# Binding an exposed sheet and its acidic rim

An exposed β-sheet poses an awkward chemical problem: a binder has to cover its hydrophobic side chains while compensating the polar groups among them for the water they lose. The site on this target, a large polyvalent protein associated domain-containing protein from Bacillota, mixed aromatic and aliphatic residues with carboxylates, and was bordered by acidic loops and the C-terminal tail of the chain.

Target sequence: MGLFFGKRKPAPGQPSGDWPWTLNVSGALRPNFGTWEMIVSELRELNLEEADSFLILEQKDPRDPQNYWFIQSAINRAGPHPGWYTVEVGWGSRQGKALWDLDVQTLEEAVPFFRAAYDRKAVDLSGFEDMSDMLG

Starting minibinder, 80 residues: MDVSIAINKKGAIVHILDEDGNVVKYGRADRQEAEETEDAYIVYFINKKGKVVAQTTFPKDDPNLPPSKRKLIEETLKKQ

All structures and binding changes described here came from computational prediction, with nothing measured at the bench. Each design was made from the current lead and compared with it.

## The sheet and its borders

In terms of predicted binding, R28K was a step backward from the starting design. The binder's R28, on its third strand, had rested against the target's D52, A74 and R77 and hydrogen-bonded to the backbone of S53 and I75. The variant could not be placed reliably. Since lysine kept the charge, I would infer that the arrangement of hydrogen-bonding groups mattered more here.

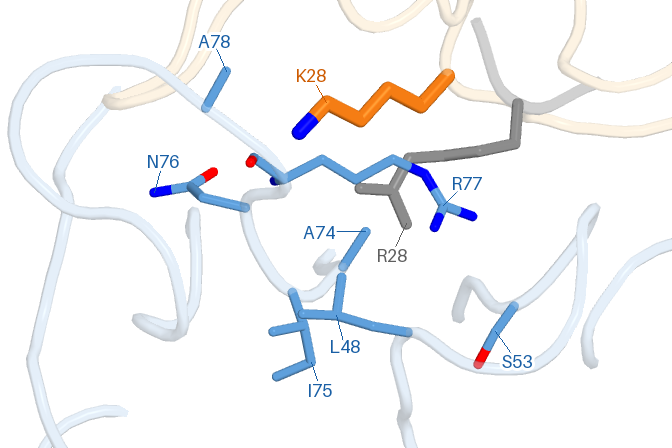
R28K is laid onto the earlier pose near target S53, A74, I75 and R77, with the old side chain gray, the new one orange and target residues blue. The close-ups each come from a single predicted structure, whose polar contacts are dashed; the text follows the consensus of the predictions, so the two can differ.

Taken on its own, K69L appeared to disfavor binding in the model. From the binder's first helix, K69 had lain against the target's D133 and M134 and donated hydrogen bonds to the backbone of D133 and L135. No dependable pose emerged for leucine, but its side chain could not have supplied those bonds, a plausible reason for the loss.

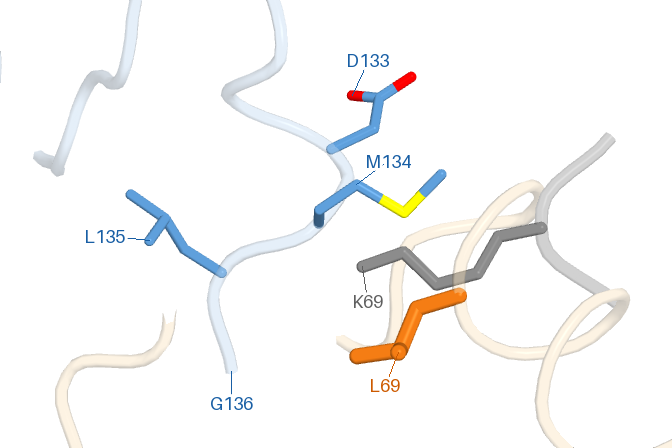
K69L is shown beside target D133, M134, L135 and G136.

Per the model, I13M probably lowered affinity for the target. I13, on the binder's second strand, had sat on the sheet among the target's F54, I56, Q72, S73 and A74. The variant's placement was uncertain, though a longer, more flexible methionine may have fitted this patch less well than a compact, branched side chain.

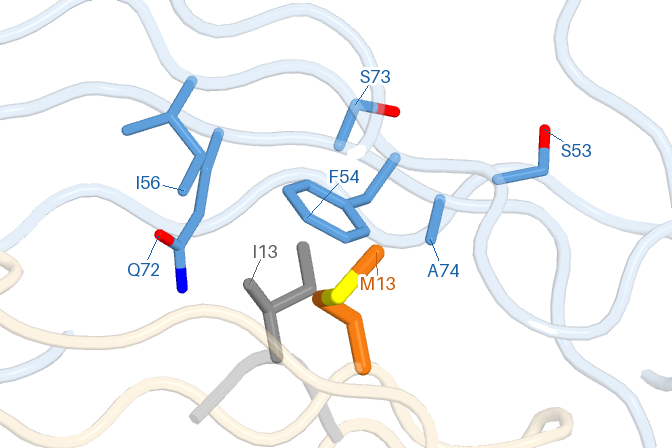
I13M is overlaid on the earlier pose among target F54, I56, Q72 and A74.

Between the current lead and the D20L variant, the better predicted binder was the lead, still the starting sequence. The binder's loop residue D20 had only grazed the target's Q66, and the variant gave no trustworthy pose. The contacts did not explain this result.

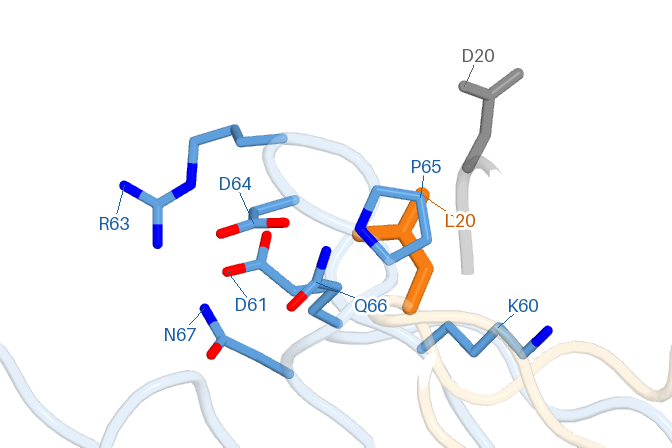
D20L is overlaid on the earlier pose near target K60, P65 and Q66.

For predicted binding, S4L was an improvement over the current lead. Serine, on the binder's first strand, had scarcely reached the target's L135 and G136, whereas leucine settled against Y68 and L135. Covering those hydrophobic side chains probably helped, and the backbone of binder D20 also gained a hydrogen bond to target Q66. The mutation was carried forward.

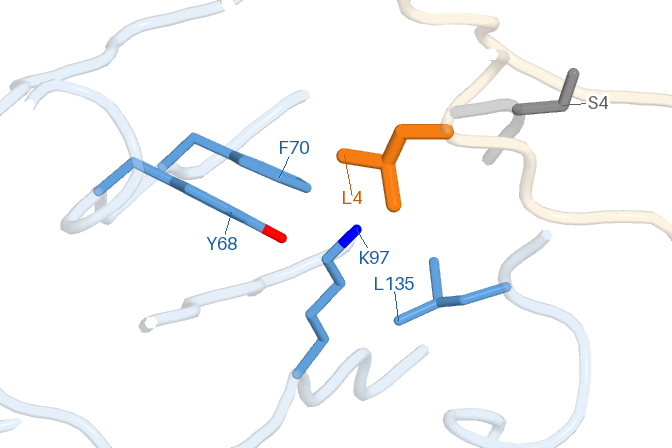
S4L is shown with target Y68, F70, K97 and L135.

By itself, R28W appeared to disfavor modelled binding strongly. In the new lead, binder R28 lay on the target's F54 and A74 and still bonded to the backbone of S53 and I75. Tryptophan yielded no convincing pose. Its rigid indole was probably too bulky, and too limited as a donor, to serve those backbone groups.

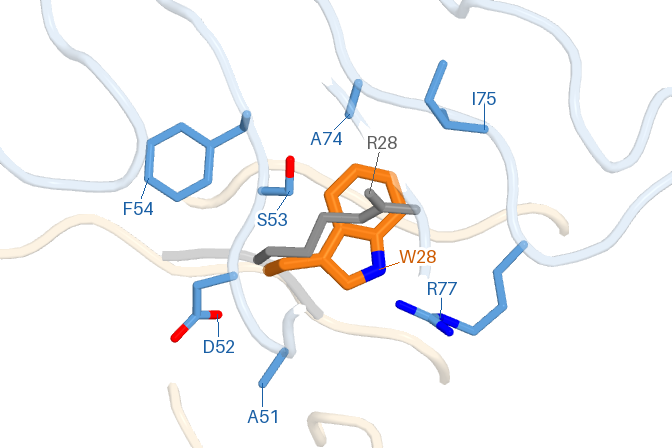
R28W is shown among target S53, F54, A74, I75 and R77.

According to the model, K10H probably left affinity unchanged, and it was not kept. The binder's loop residue K10 had hydrogen-bonded to the target's T86 and formed salt bridges with D101 and D103. Histidine instead leaned on the target loop at A78, G79 and P80. Either that packing compensated, or the salt bridges were worth little once desolvation was paid for.

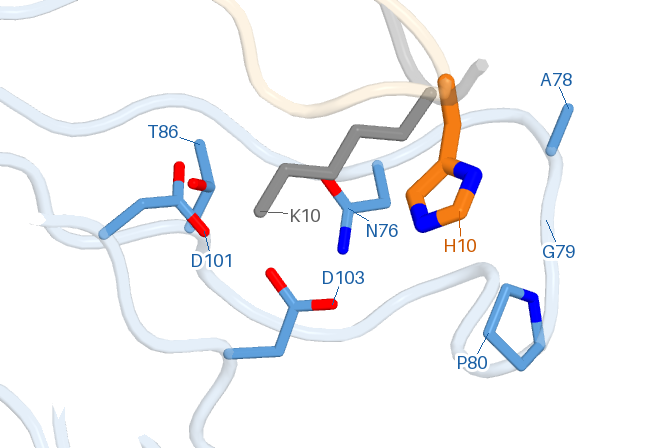
K10H is shown with target A78, G79, P80, T86, D101 and D103.

## Around the target's tail and neighboring strands

Of the current lead and the K69M variant, the lead was predicted to bind far better. Binder K69 had contacted the target's M134 and hydrogen-bonded to the backbone of L135, while the variant had no reliable placement. Methionine approximates lysine's shape without its amine, so this again suggested that the polar tip mattered.

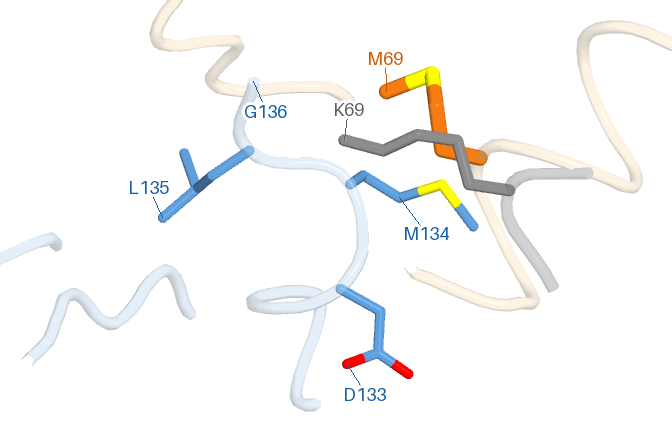
K69M is overlaid on the earlier pose beside target D133, M134 and L135.

In computed binding, N8Q was an advance on the current lead, and it was retained. The binder's loop residue N8 had touched the target's M131. Glutamine kept that contact and added a hydrogen bond to target E88, presumably thanks to its extra methylene. Other shifts may have contributed: binder L4 now met target F70, and the backbone of binder G21 bonded to target K60. Binder D20 lost its bond to target Q66, and binder R28 no longer sat close to the like charge of target R77.

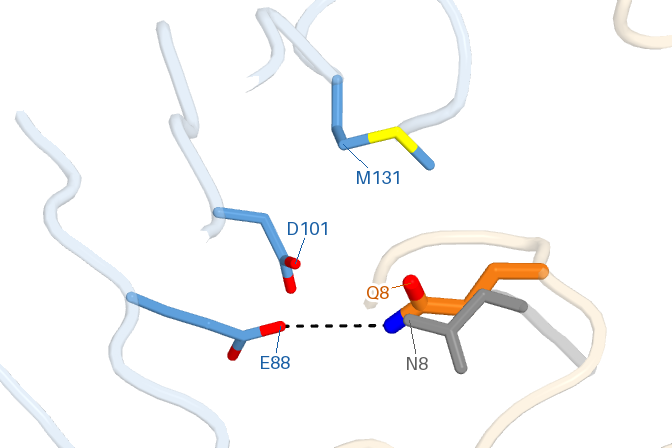
N8Q is shown with target E88, D101 and M131.

As a single mutation, R28Y was predicted to disfavor binding severely. Binder R28 had still been bonded to the backbone of target S53 and I75, lying over F54 and A74. Tyrosine, like tryptophan, left the pose unresolved, which strengthened the inference that a large aromatic ring did not suit this polar edge of the sheet.

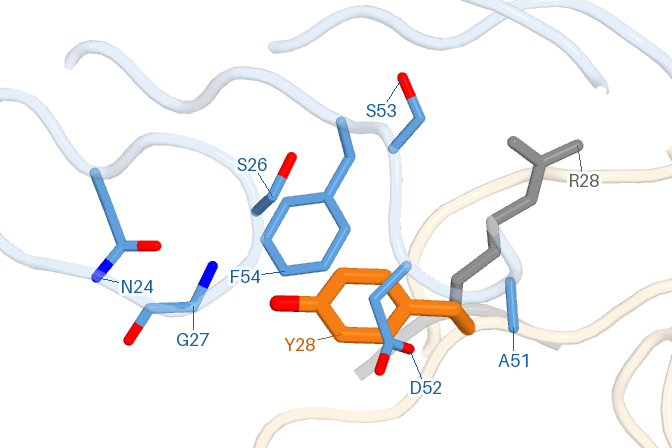
R28Y is overlaid on the earlier pose near target N24, D52, S53 and F54.

The model indicated that S68R probably boosted affinity. Serine, on the binder's first helix, had only brushed the target's M134. Arginine formed salt bridges with the target's E129 and D133 and lay along M131, D133 and M134. A long cationic side chain seemed well matched to this mix of acids and methionines. Although binder Q8 lost its bond to target E88, this design became the current lead.

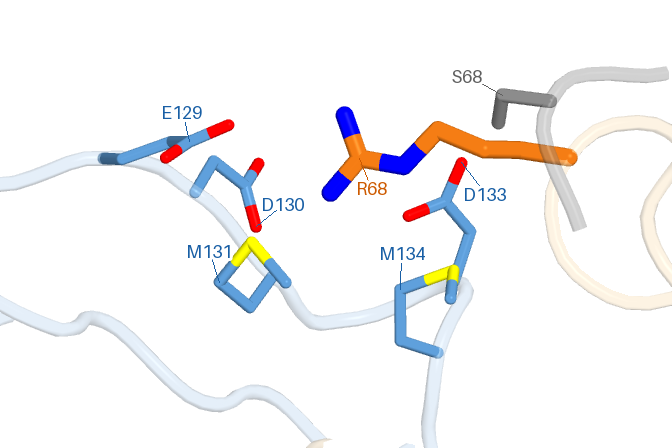
S68R is shown beside target E129, M131, D133 and M134.

Of the current lead and the I5V variant, the better predicted binder was the variant, which took over as lead. The binder's loop residue I5 had rested on the target's F70 and L99. Valine gave up that packing, and its backbone hydrogen-bonded to that of target G136. Binder Q8 regained target E88, and the backbone of binder E19 bonded to target Q66. The smaller side chain may have let the main chain settle closer to the tail.

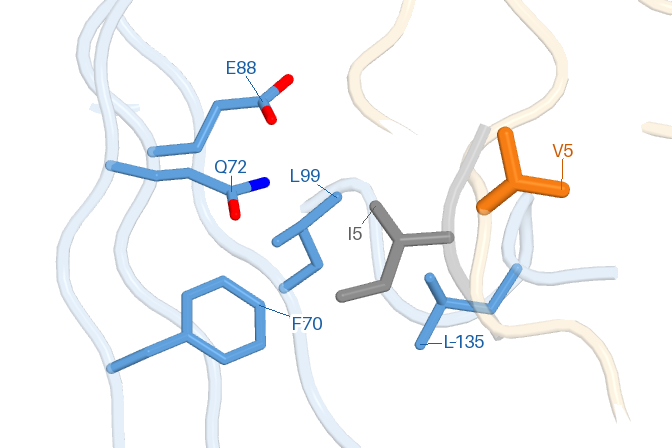
I5V is shown with target F70, E88, L99 and L135.

## The rim of the interface

In terms of predicted binding, T56K was neither a gain nor a loss, so threonine stayed. On the binder's fifth strand, both residues simply lay against the target's G136. The added charge found no new partner, which probably explained the indifference.

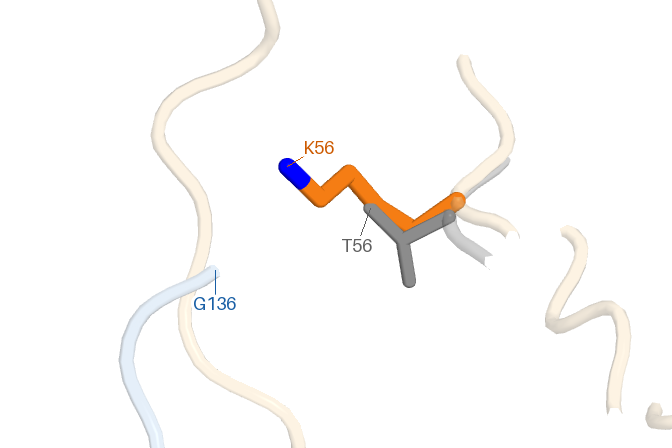
T56K is shown next to target G136.

Taken alone, K48S appeared binding-neutral in the model and was not adopted. The binder's loop residue K48 had hydrogen-bonded to the backbone of target L48 and E49 and touched A51 and R77, bringing its charge near that arginine. Serine kept only the R77 contact, while binder R28 picked up target D52. Relief of repulsion may have offset the lost bonds.

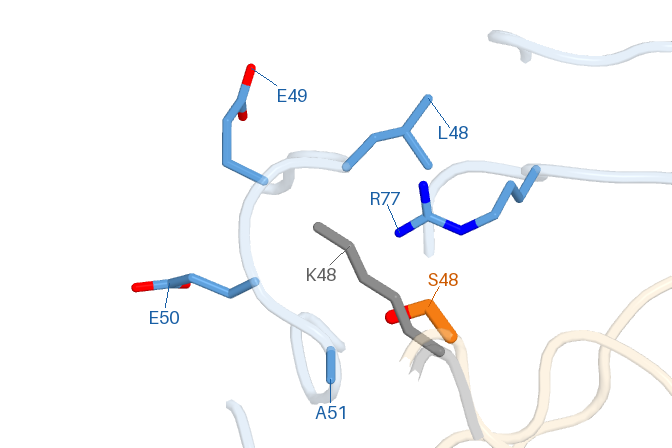
K48S is shown with target L48, E49, A51 and R77.

Per the model, K69V probably reduced affinity. Valine still touched the target's M134 but lacked lysine's hydrogen bond to the L135 backbone, consistent with the other nonpolar replacements here. The effects also spread, so that bond may not have been the whole cause. Binder Q8 lost target E88, and binder K10 lost T86 and D101, while binder K9 took up the target's T86 and E88 and binder I7 met target G136.

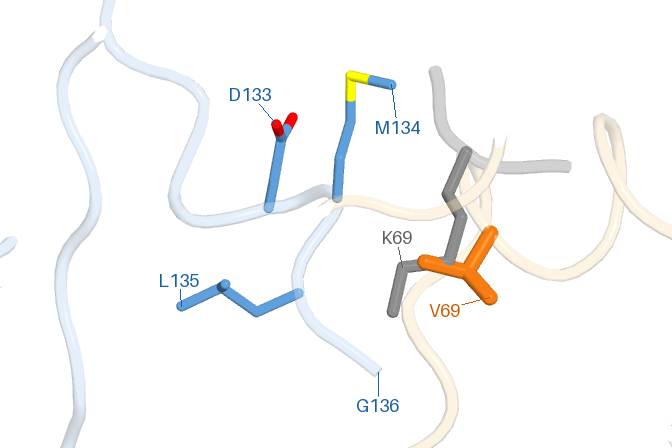
K69V is shown beside target D133, M134, L135 and G136.

Between the current lead and the P66T variant, neither was predicted to bind better, and proline remained. P66, in the loop before the binder's first helix, had rested on the target's D133, and threonine hydrogen-bonded to that residue's backbone instead. Binder I7, R28 and R68 gained packing against target G136, D52 and D133 respectively, without evident net benefit.

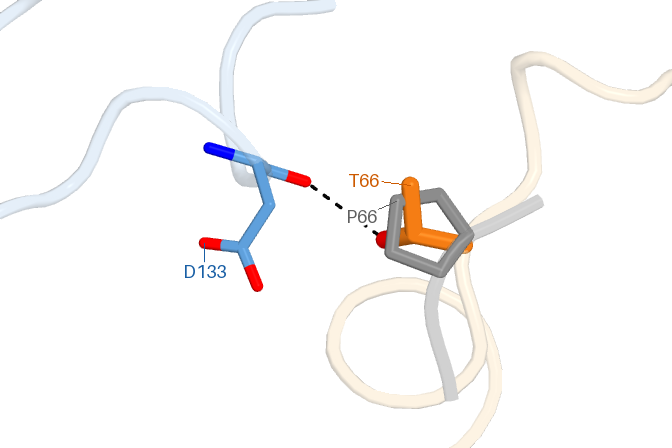
P66T is shown next to target D133.

For computed binding, P66K was no step forward or back, and the lead stood. Lysine lay against the target's D133 as proline had, and binder R68 added packing there too. The new amine formed no salt bridge, perhaps because R68 already served that carboxylate.

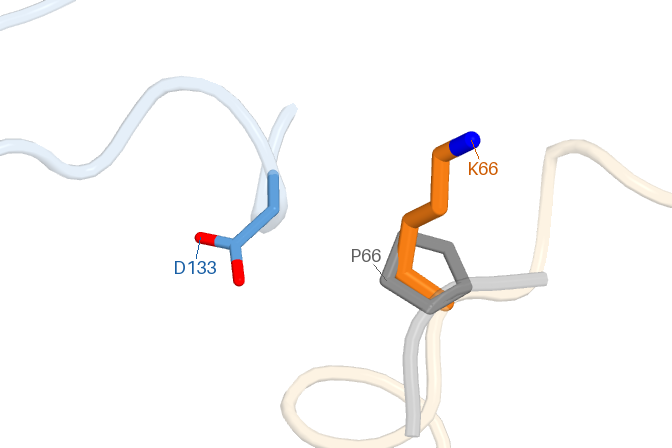
P66K is shown next to target D133.

On its own, R28N appeared neutral for predicted binding, so arginine was kept. In this lead, binder R28 lay on the target's F54 and A74 and bonded to the I75 backbone. Asparagine instead hydrogen-bonded to the target's S53 backbone and to R77, against which it also rested, while its own backbone bonded to target D52. A small amide apparently offered an alternative polar network, making positive charge dispensable, although it was tested in a later background than lysine or the aromatics.

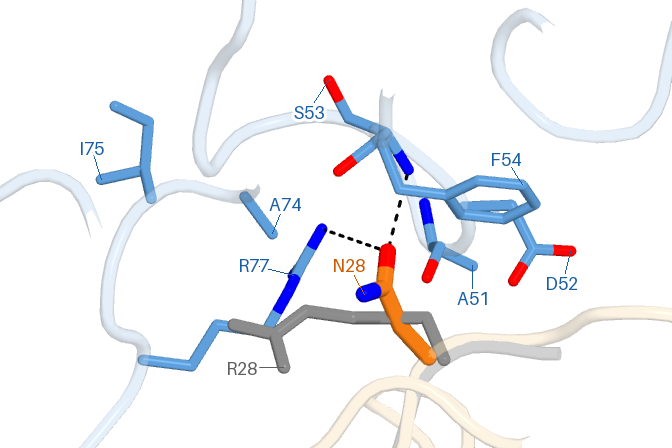
R28N is shown among target D52, S53, F54, I75 and R77.

By the model's estimate, P66S probably did not alter affinity, and it was left out. Serine preserved proline's contact with the target's D133 and added a hydrogen bond to its backbone. As with threonine, such a bond at the rim may merely have replaced one to water.

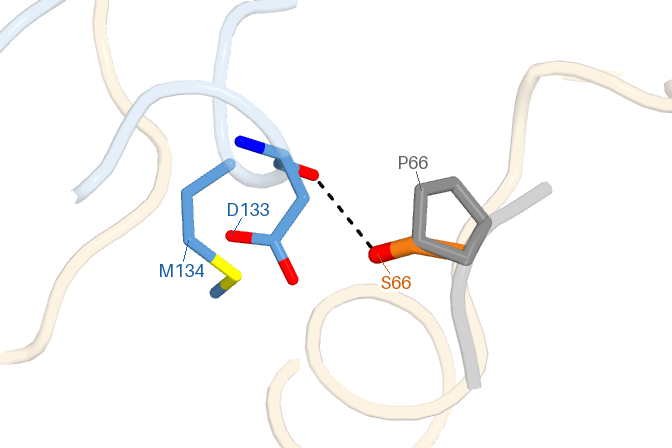
P66S is shown beside target D133 and M134.

## The whole interface

The best design overall carried S4L, I5V, N8Q and S68R, and was predicted to bind far better than the start, with a confidently modelled interface.

Final sequence: MDVLVAIQKKGAIVHILDEDGNVVKYGRADRQEAEETEDAYIVYFINKKGKVVAQTTFPKDDPNLPPRKRKLIEETLKKQ

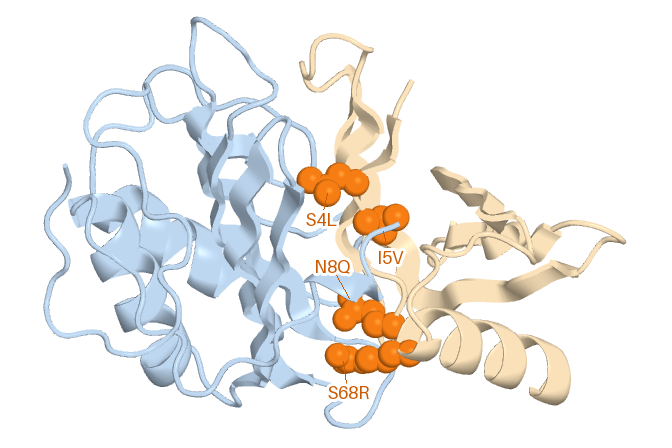
The final complex is shown with the target pale blue, the binder pale orange and the side chains that differ from the start as orange spheres.

The predictions favored a binder that covered the target's sheet with closely fitted hydrophobic side chains. Binder I13 sat over the target's F54, I56 and A74, with binder L4 over Y68, F70 and L135. The binder's H15 and Y26, which were never varied, added packing and hydrogen-bonded to target Q72 and E58 respectively. Size mattered in both directions: leucine was preferred to serine at binder position 4, but valine to isoleucine at position 5, where the main chain paired with the target's tail.

Around that core, the predictions favored polar groups able to reach a partner: glutamine at binder position 8 for target E88, arginine at 68 for target E129 and D133, lysine at 69 for the tail's backbone, and arginine or asparagine at 28 for the backbone at the sheet's edge. Binder positions 10, 48, 56 and 66 tolerated the replacements tried. The changes to avoid, as modelled, were nonpolar residues at 69, large aromatics or lysine at 28, methionine at 13 and, for reasons the contacts did not reveal, leucine at 20.